# Nanobody edits at the loop, helix and strands of a TNase-like domain

The surface covered by the binder comprised an exposed loop, the adjoining helix and neighbouring arginine-bearing strands of a TNase-like domain-containing protein from Nitrospirota. The binder was a 123-residue nanobody (VHH). All structures and binding outcomes described here were predicted by computer, and none was measured.

Target sequence: MGSERIRLRGIDTPELTEPRGPEARQRLDQLLKEGPIRIVPHGQDVYGRTVADVFVNGKNVAEVLKQEGFAKPQS

Starting nanobody: QVQLVESGGGLAQAGGSLRLSCAASGRSVDDYSFAWFRQPPGKEREFVAAGNWKLDRTYYADSVKGRFTISRDNAKNTVYLQMNSLKPEDTAVYYCAAEEPDSRGSTGEIGYWGQGTQVTVSS

Predicted structure:
């Protein structure tokens, strides 16, 4: 067993010290517990994180977070 | 990458205090936003406190404001959570987490949590 670093593909959320940032992480944790998880890796970013699509019960987690208002505006 | 190890948990009485430590290795604590989360028995993990010392910002859950303080010691590369006026509802496993300041995929550090440290507050 080891630590796995996963970066959700296609979304930025507020950072932890910003409003909604802790809520986004908490929501993500809740989603990951709702059912079977499928991870589709798309390589690594410059920080060595696995960039991936993550699905729970067939729903793309990044899309759920976007729909619930957790995505930061694209800069 | 950063590695995080929590410690300092234990048994406390209501009204008491504990200080949790989160030892970081690999990178300076000032290079990240850090947060404490907790998971009460039978409940979902919830946010407690966060700090970003480069930006001089802290952020607290309403349930802990005025009682808990997040801080760090650069010489030891360690983040702390000072917990005062403890209540039985503070009983939980406490986790430390770190997040890269780069907003691209910041939520991608999902589940990079230590094993946690148990805090039990008796009434």
């Amino acid at each position: 067993m080891g630590s796995e670093r996963i970066r959700l593909r296609g979304i930025d959320t507020p950072e932890l010290t910003e409003p909604r940032g802790p809520e986004a992480r908490q929501r993500l944790d809740q989603l990951l517990k709702e059912g079977p998880i499928r991870i589709v890796p798309h390589g690594q970013d410059v920080y060595g994180r696995t960039v991936a699509d993550v699905f729970v019960n067939g729903k793309n987690v990044a899309e759920v977070l976007k729909q619930e208002g957790f995505a930061k505006p694209q800069s | 990458q950063v590695q995080l190890v929590e410690s300092g948990g234990g048994l406390a009485q209501a009204g008491g205090s504990l200080r949790l430590s989160c030892a970081a290795s690999g990178r300076s604590v000032d290079d990240y936003s850090f947060a404490w989360f907790r998971q009460p028995p039978g409940k979902e993990r919830e946010f407690v406190a966060a700090g970003n010392w480069k930006l001089d910002r802290t952020y607290y859950a309403d349930s802990v404001k005025g009682r808990f303080t997040i801080s760090r010691d650069n010489a030891k590369n360690t983040v702390y959570l000072q917990m005062n006026s403890l209540k039985p509802e503070d009983t939980a496993v406490y986790y430390c987490a770190a997040e890269e300041p780069d907003s691209r995929g910041s939520t991608g550090e999902i589940g990079y949590w230590g094993q946690g440290t148990q805090v039990t507050v008796s009434s």

Residues are numbered sequentially along each chain, without an antibody numbering scheme. All edits were to the binder. Each variant was compared with the baseline, the best design up to that point, and its edits were discarded unless stated otherwise.

## The binder's CDRs and the surface around target L16

Variant 1 combined S33P in CDR1, where serine lay against target L16, with N52L in CDR2, where asparagine grazed target T17. It underperformed in silico and could not be placed reliably on the target. Proline may have distorted the backbone, or leucine may have suited the polar loop poorly.

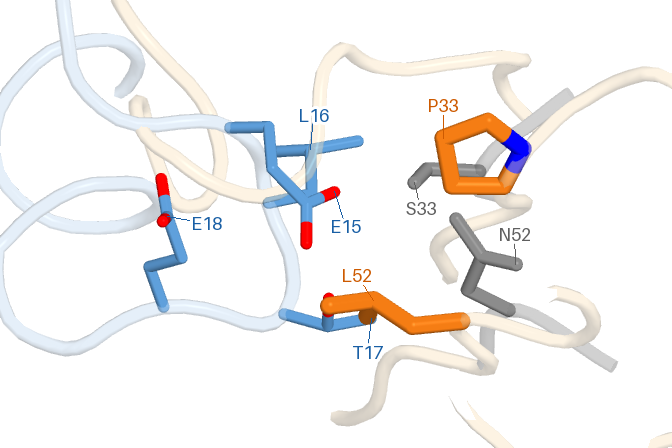
S33P and N52L (old side chains gray, new orange) overlaid on the baseline pose near target E15, L16 and T17 (blue). Here and below, any dashes link polar atoms that lie close in one sampled model; only those that persist from model to model count as bonds in the text.

Variant 2 made S103N and R104H in CDR3. S103 had no persistent partner, and R104 only skirted target R7, D12 and R49. The pair was predicted to be neutral. The N103 backbone hydrogen-bonded to target E15 and H104 rested on target R7, apparently to little effect.

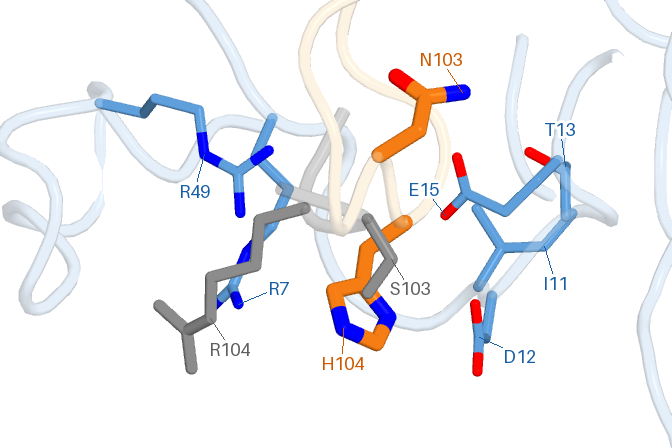
S103N and R104H near target R7, D12 and E15.

In variant 3, A50H replaced a CDR2 alanine nestled against target L16 and T17, and G105R a CDR3 glycine without a regular contact. The edits were predicted to be deleterious, and no dependable pose emerged. Either larger side chain could have caused crowding.

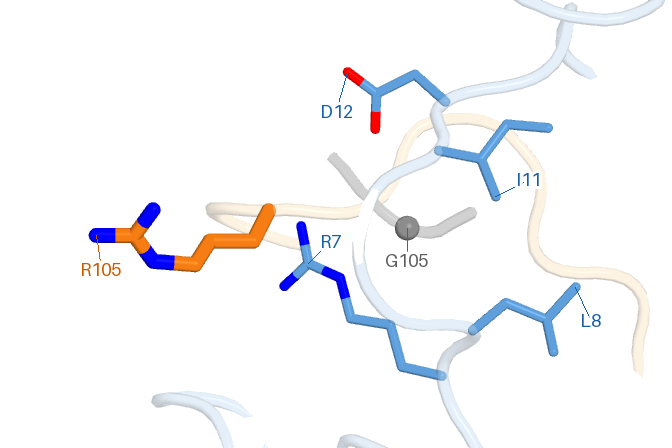
G105R overlaid on the baseline pose near target R7, L8 and D12.

Variant 4 paired R104P with I110V, whose isoleucine brushed target I6, L28 and L32. It matched the baseline in silico. The P104 backbone hydrogen-bonded to target R7, while V110 just reached target R5. Having also tolerated histidine, position 104 seemed to have little need of arginine.

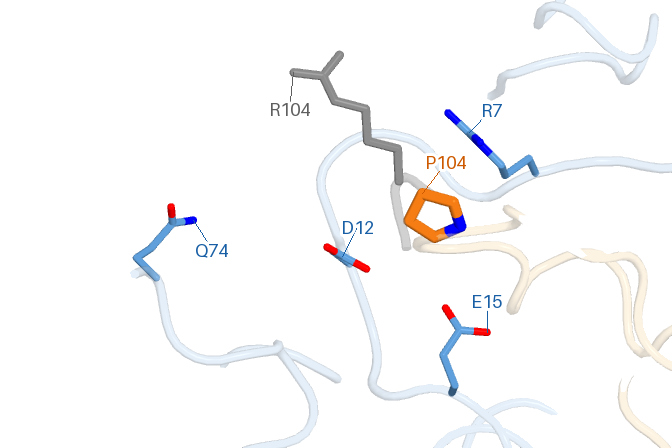
R104P beside target R7 and D12.

Variant 5 joined I110T to E99R, in CDR3, where glutamate lay on target L16 and formed a salt bridge with target R25. It underperformed in silico, leaving the binding mode uncertain. Repulsion between the new arginine and R25 was plausible, though the polar threonine may have contributed.

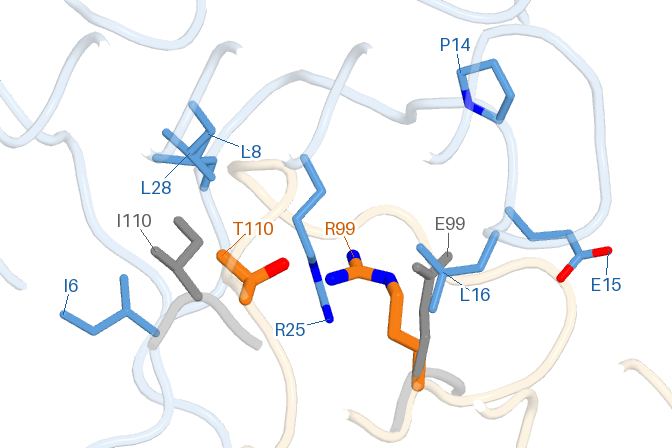
E99R and I110T overlaid on the baseline pose near target I6, L16 and R25.

Variant 6 carried A35F, Y59K and Y112H, one in each CDR. A35 had contacted target L16, Y59 had covered target T17, P19 and P22, and Y112 had leaned on target R5. The combination was predicted to be deleterious and yielded no reliable complex. Phenylalanine may have been too large beside L16, but the edits could not be separated.

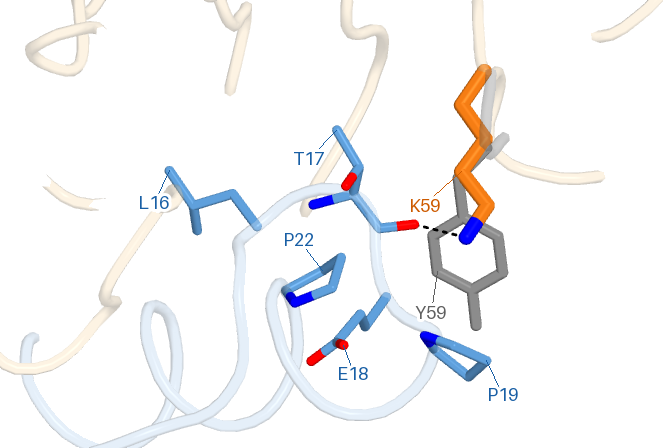
Y59K near target T17, P19 and P22.

Variant 7 made G51S, at a CDR2 glycine bordering target T17, and Y112R, again replacing the tyrosine on target R5. The predicted effect was neutral. S51 stayed peripheral, R112 found no lasting partner, and binder E99 gained a hydrogen bond to the target L16 backbone. The tyrosine contact appeared dispensable in this pose.

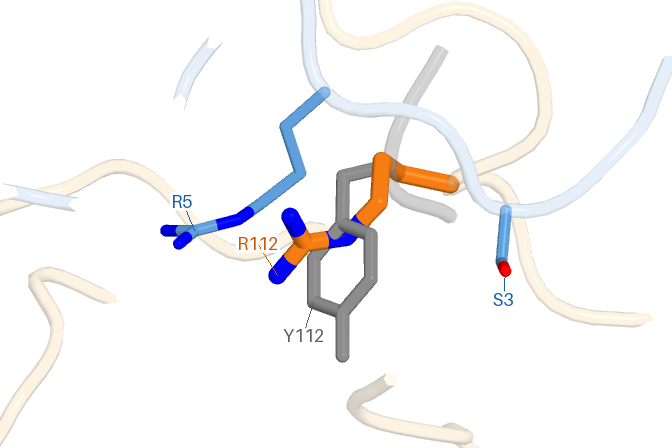
Y112R near target S3 and R5.

Variant 8 combined S33V, at the serine on target L16, with Y59N, at the tyrosine spanning target T17, P19 and P22. It outperformed the baseline in silico, and both edits were carried forward. V33 settled against target E15, while N59 hydrogen-bonded to the target L16 backbone and contacted T17. Binder N52 also engaged target E15 and T17, and binder E100 met target Y47. An amide suits exposed backbone, and the pair probably seated the target loop more closely.

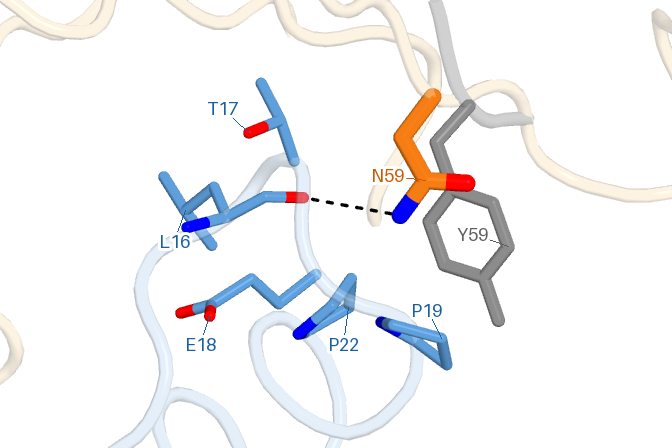
Y59N alongside target L16, T17 and P19.

## CDR3 and the region around target R25

Variant 9 introduced T107G, G108N and G111L. T107 had loosely approached target T13, P14, A24, R25 and L28, G108 had grazed target I6, R25 and L28, and G111 had no consistent contact. The set was predicted to be beneficial and became the baseline. The G107 backbone hydrogen-bonded to target R25, and L111 lay against that arginine. N108 paired backbone to backbone with target L8, contacted target I11 and hydrogen-bonded to its backbone. Moving the flexible glycine may have let CDR3 fit more closely, outweighing a lost salt bridge between binder R57 and target E15.

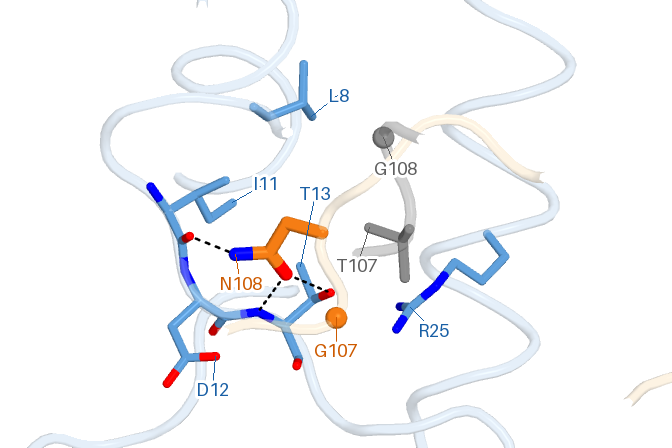
T107G and G108N near target L8, I11 and R25.

Variant 10 made G107T, at the glycine bonded to target R25, and E109L, removing salt bridges to target R5 and R49. It was level with the baseline in silico. The pose shifted, with T107 hydrogen-bonding to target L8, I11 and T13. L109 paired with the target I6 backbone and contacted target I6, L32 and V54. Nonpolar contact may have compensated for the lost charge pairs.

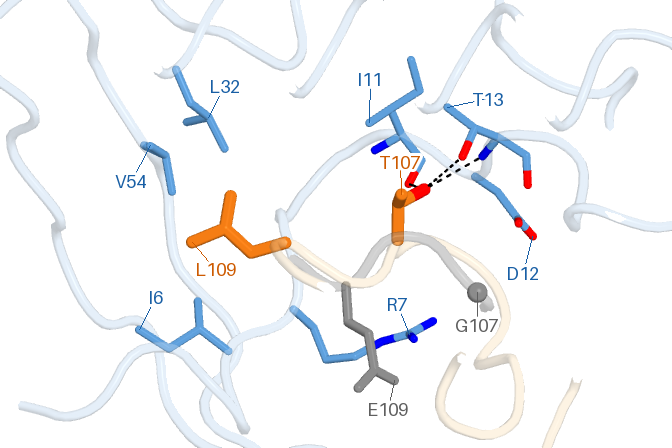
G107T and E109L near target I6, T13, L32 and V54.

Variant 11 comprised G51I, R57S and S103E. G51 skirted target T17, CDR2 residue R57 lay on T17 and formed a salt bridge with target E18, and S103 had no regular partner. The variant underperformed in silico. I51 and S57 scarcely reached T17, while E103 contacted target Y47 but sat near target D45. The lost salt bridge and the adjacent negative charges were both likely costs.

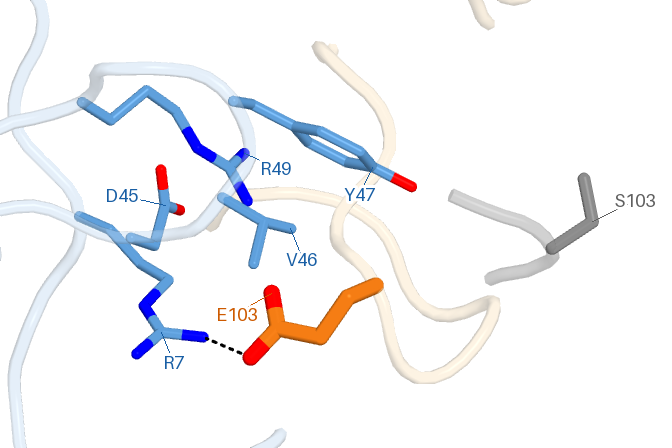
S103E near target D45 and Y47.

Variant 12 combined E99D, G105I and L111G. E99 had engaged target L16 and R25, G105 had brushed target R7 and R49, and L111 had rested on R25. The edits were predicted to be strongly deleterious. In a shifted pose, D99 kept the R25 salt bridge but lost L16, I105 met target L28, and G111 hardly reached R25. Backbone bonds from binder G107 and N108 also vanished, suggesting that CDR3 had been displaced.

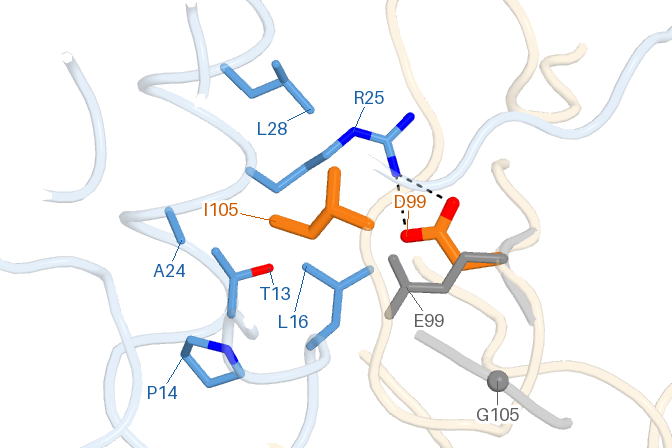
E99D and G105I near target L16, R25 and L28.

## The target's I6 strand and E15 loop

Variant 13 paired E109I, at the glutamate bridging target R5 and R49, with I110Y, where isoleucine contacted target I6 and L32 and paired with the I6 backbone. It outperformed the baseline in silico, and both edits were retained. The pose shifted so that I109 took over the backbone pairing, hydrogen-bonded through its backbone to target R25, and sat among target I6, L8, L28, L32 and V54. Y110 only bordered target E4, I6 and I37, while binder R57 regained target E15. Isoleucine probably filled this hydrophobic pocket well, reaching L8 and L28 as leucine had not, although the accompanying edits differed.

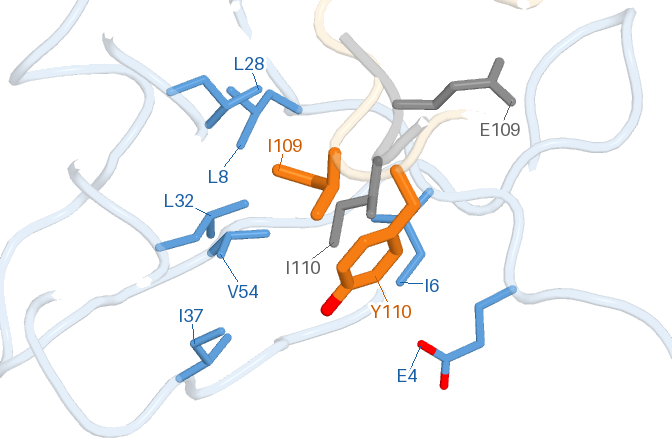
E109I and I110Y near target I6, L8, L28, L32 and V54.

Variant 14 made V33Y, at the valine against target E15, and Y110M, at the tyrosine skirting target E4, I6 and I37. It underperformed by a wide margin in silico. Y33 still contacted E15 and M110 grazed E4, but binder E99 lost target E15 and binder I109 lost target L32. The bulkier residue at 33 may have unsettled the fit, though these changes explained the large drop only partly.

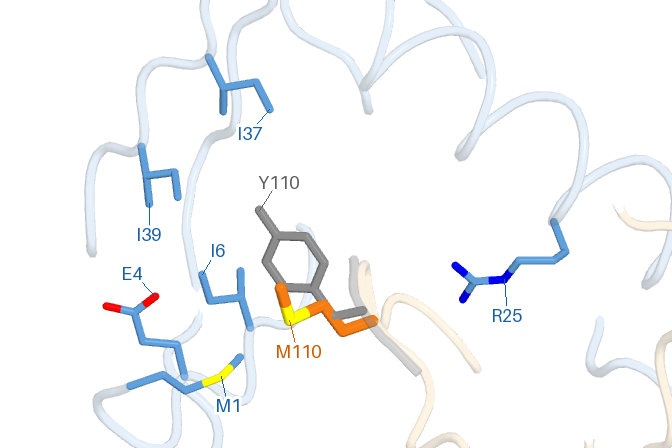
Y110M near target E4, I6 and I37.

Variant 15 combined R57T and G105D. R57 had formed salt bridges with target E15 and E18 and a hydrogen bond with T17, whereas G105 lightly touched target T13 and K72. The predicted effect was deleterious. T57 kept only the T17 bond, and D105 formed a salt bridge with target R7. That gain apparently failed to offset the loss of the arginine or of glycine's flexibility.

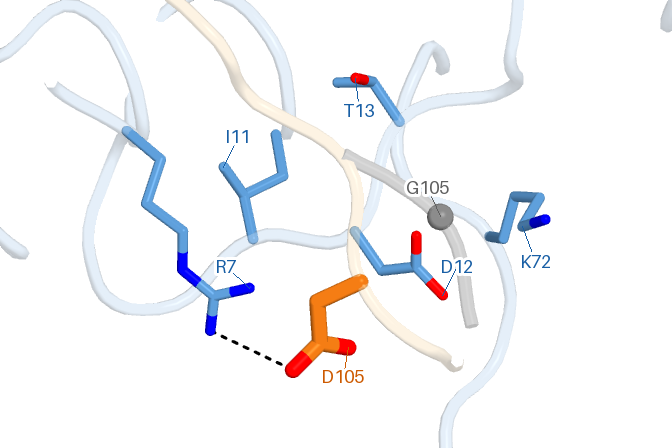
G105D near target R7, T13 and K72.

In variant 16, R57S removed the same arginine from target E15, T17 and E18, and I109A shortened the side chain in the target's hydrophobic pocket. The result was strongly deleterious in silico. S57 only grazed target T17, and A109 only target I6. Two anchors were probably weakened at once.

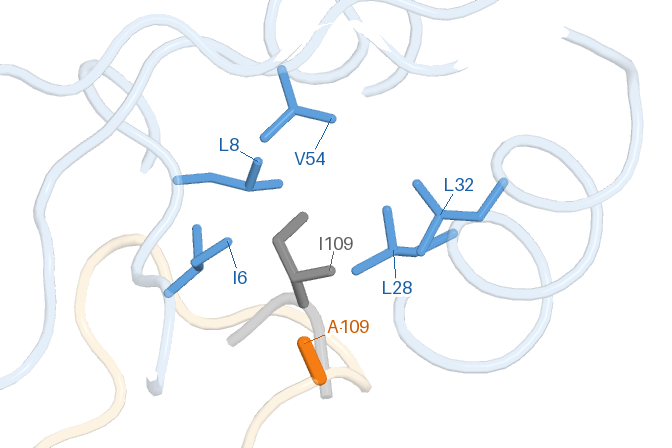
I109A facing target I6, L8, L28, L32 and V54.

Variant 17 introduced S106Y and N108W. The S106 backbone had bonded to target T13, and N108 had hydrogen-bonded to target R25 and R49. The variant greatly underperformed in silico. Y106 turned to target R7, and W108 made only glancing contacts, including target I6, R25 and L28. The rings may have been too bulky for this closely bonded stretch, despite new contacts from binder E100 and P101 to target R49.

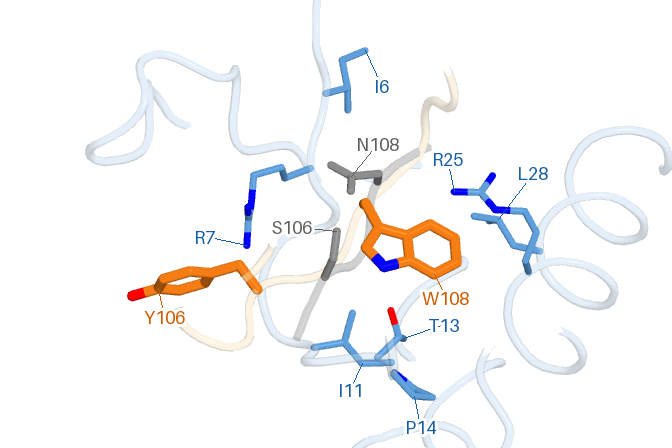
S106Y and N108W near target R7, T13 and R25.

Variant 18 made G51D, at the glycine bordering target T17, and E100D, shortening a glutamate paired with target R5. These edits were predicted to be highly deleterious. Both positions kept their contacts, but binder V33 lost target E15 and binder D102 lost its salt bridge with target R7. The cause was unclear, although position 51, which had earlier accepted serine, may not have accommodated a charge.

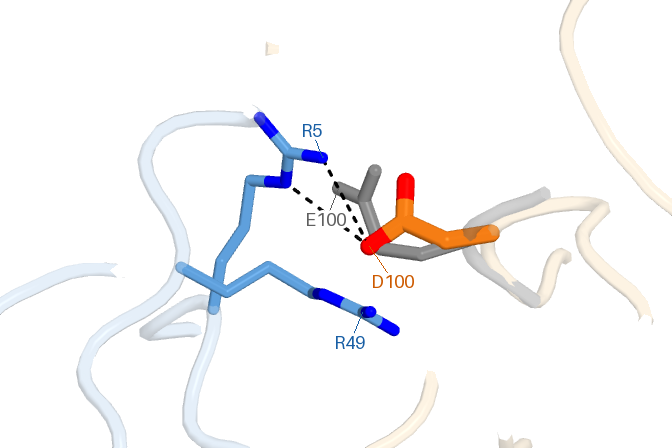
E100D near target R5 and R49.

Variant 19 combined I109Y, at the isoleucine in the target's pocket, with Y112W, where tyrosine lay on and hydrogen-bonded to target R5. It underperformed severely in silico. Y109 kept its backbone bonds and contacts with target I6, L32 and V54, but missed L8 and L28. W112 had no stable partner, and binder D102 again lost target R7. Tyrosine probably fitted the pocket less well, and the R5 contact may have mattered more in this pose.

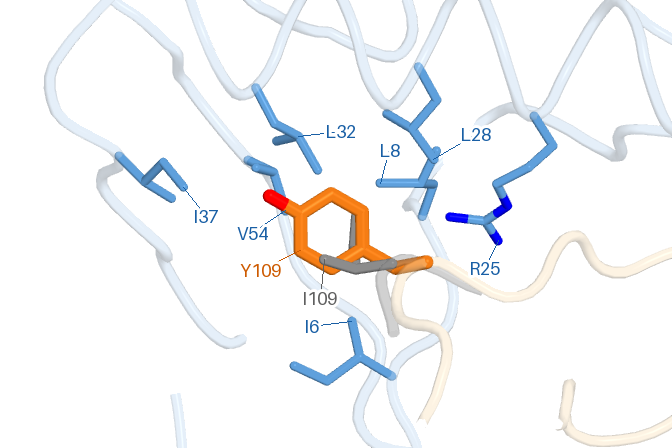
I109Y near target I6, L8, L28 and L32.

## Requirements of the target surface

The best design overall was variant 13, carrying S33V, Y59N, T107G, G108N, E109I, I110Y and G111L. It far outperformed the starting nanobody in silico, although its interface was modelled with only moderate confidence.

Final nanobody: QVQLVESGGGLAQAGGSLRLSCAASGRSVDDYVFAWFRQPPGKEREFVAAGNWKLDRTNYADSVKGRFTISRDNAKNTVYLQMNSLKPEDTAVYYCAAEEPDSRGSGNIYLYWGQGTQVTVSS

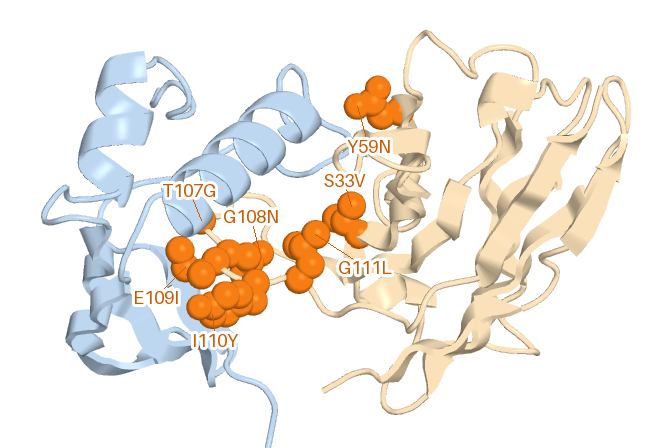
The final complex, with the target pale blue, the binder pale orange and side chains that differ from the start as orange spheres.

Because edits always came in groups, preferences at single positions remained inferences. The predictions favored an aliphatic side chain, best represented by binder I109, in the pocket of target I6, L8, L28, L32 and V54. Compact binder residues S106, G107 and N108 accompanied backbone bonding to target T13, L8 and R25, and binder L111 covered the side chain of R25.

At the target loop, the predictions favored binder R57 opposite acidic E15 and E18, and amides at binder 52 and 59 for hydrogen bonds. Nonpolar binder residues supplied the packing, with V33 on target E15 and F37, F47 and A50 around target L16. Binder E99 bonded to the L16 backbone, while acidic binder E100 and D102 complemented target R5, R7 and R49.

The predictions disfavored variants that removed binder R57, replaced E99 or G105, put alanine or tyrosine at 109, or placed aromatic bulk at binder positions 33, 35, 50, 106 or 108.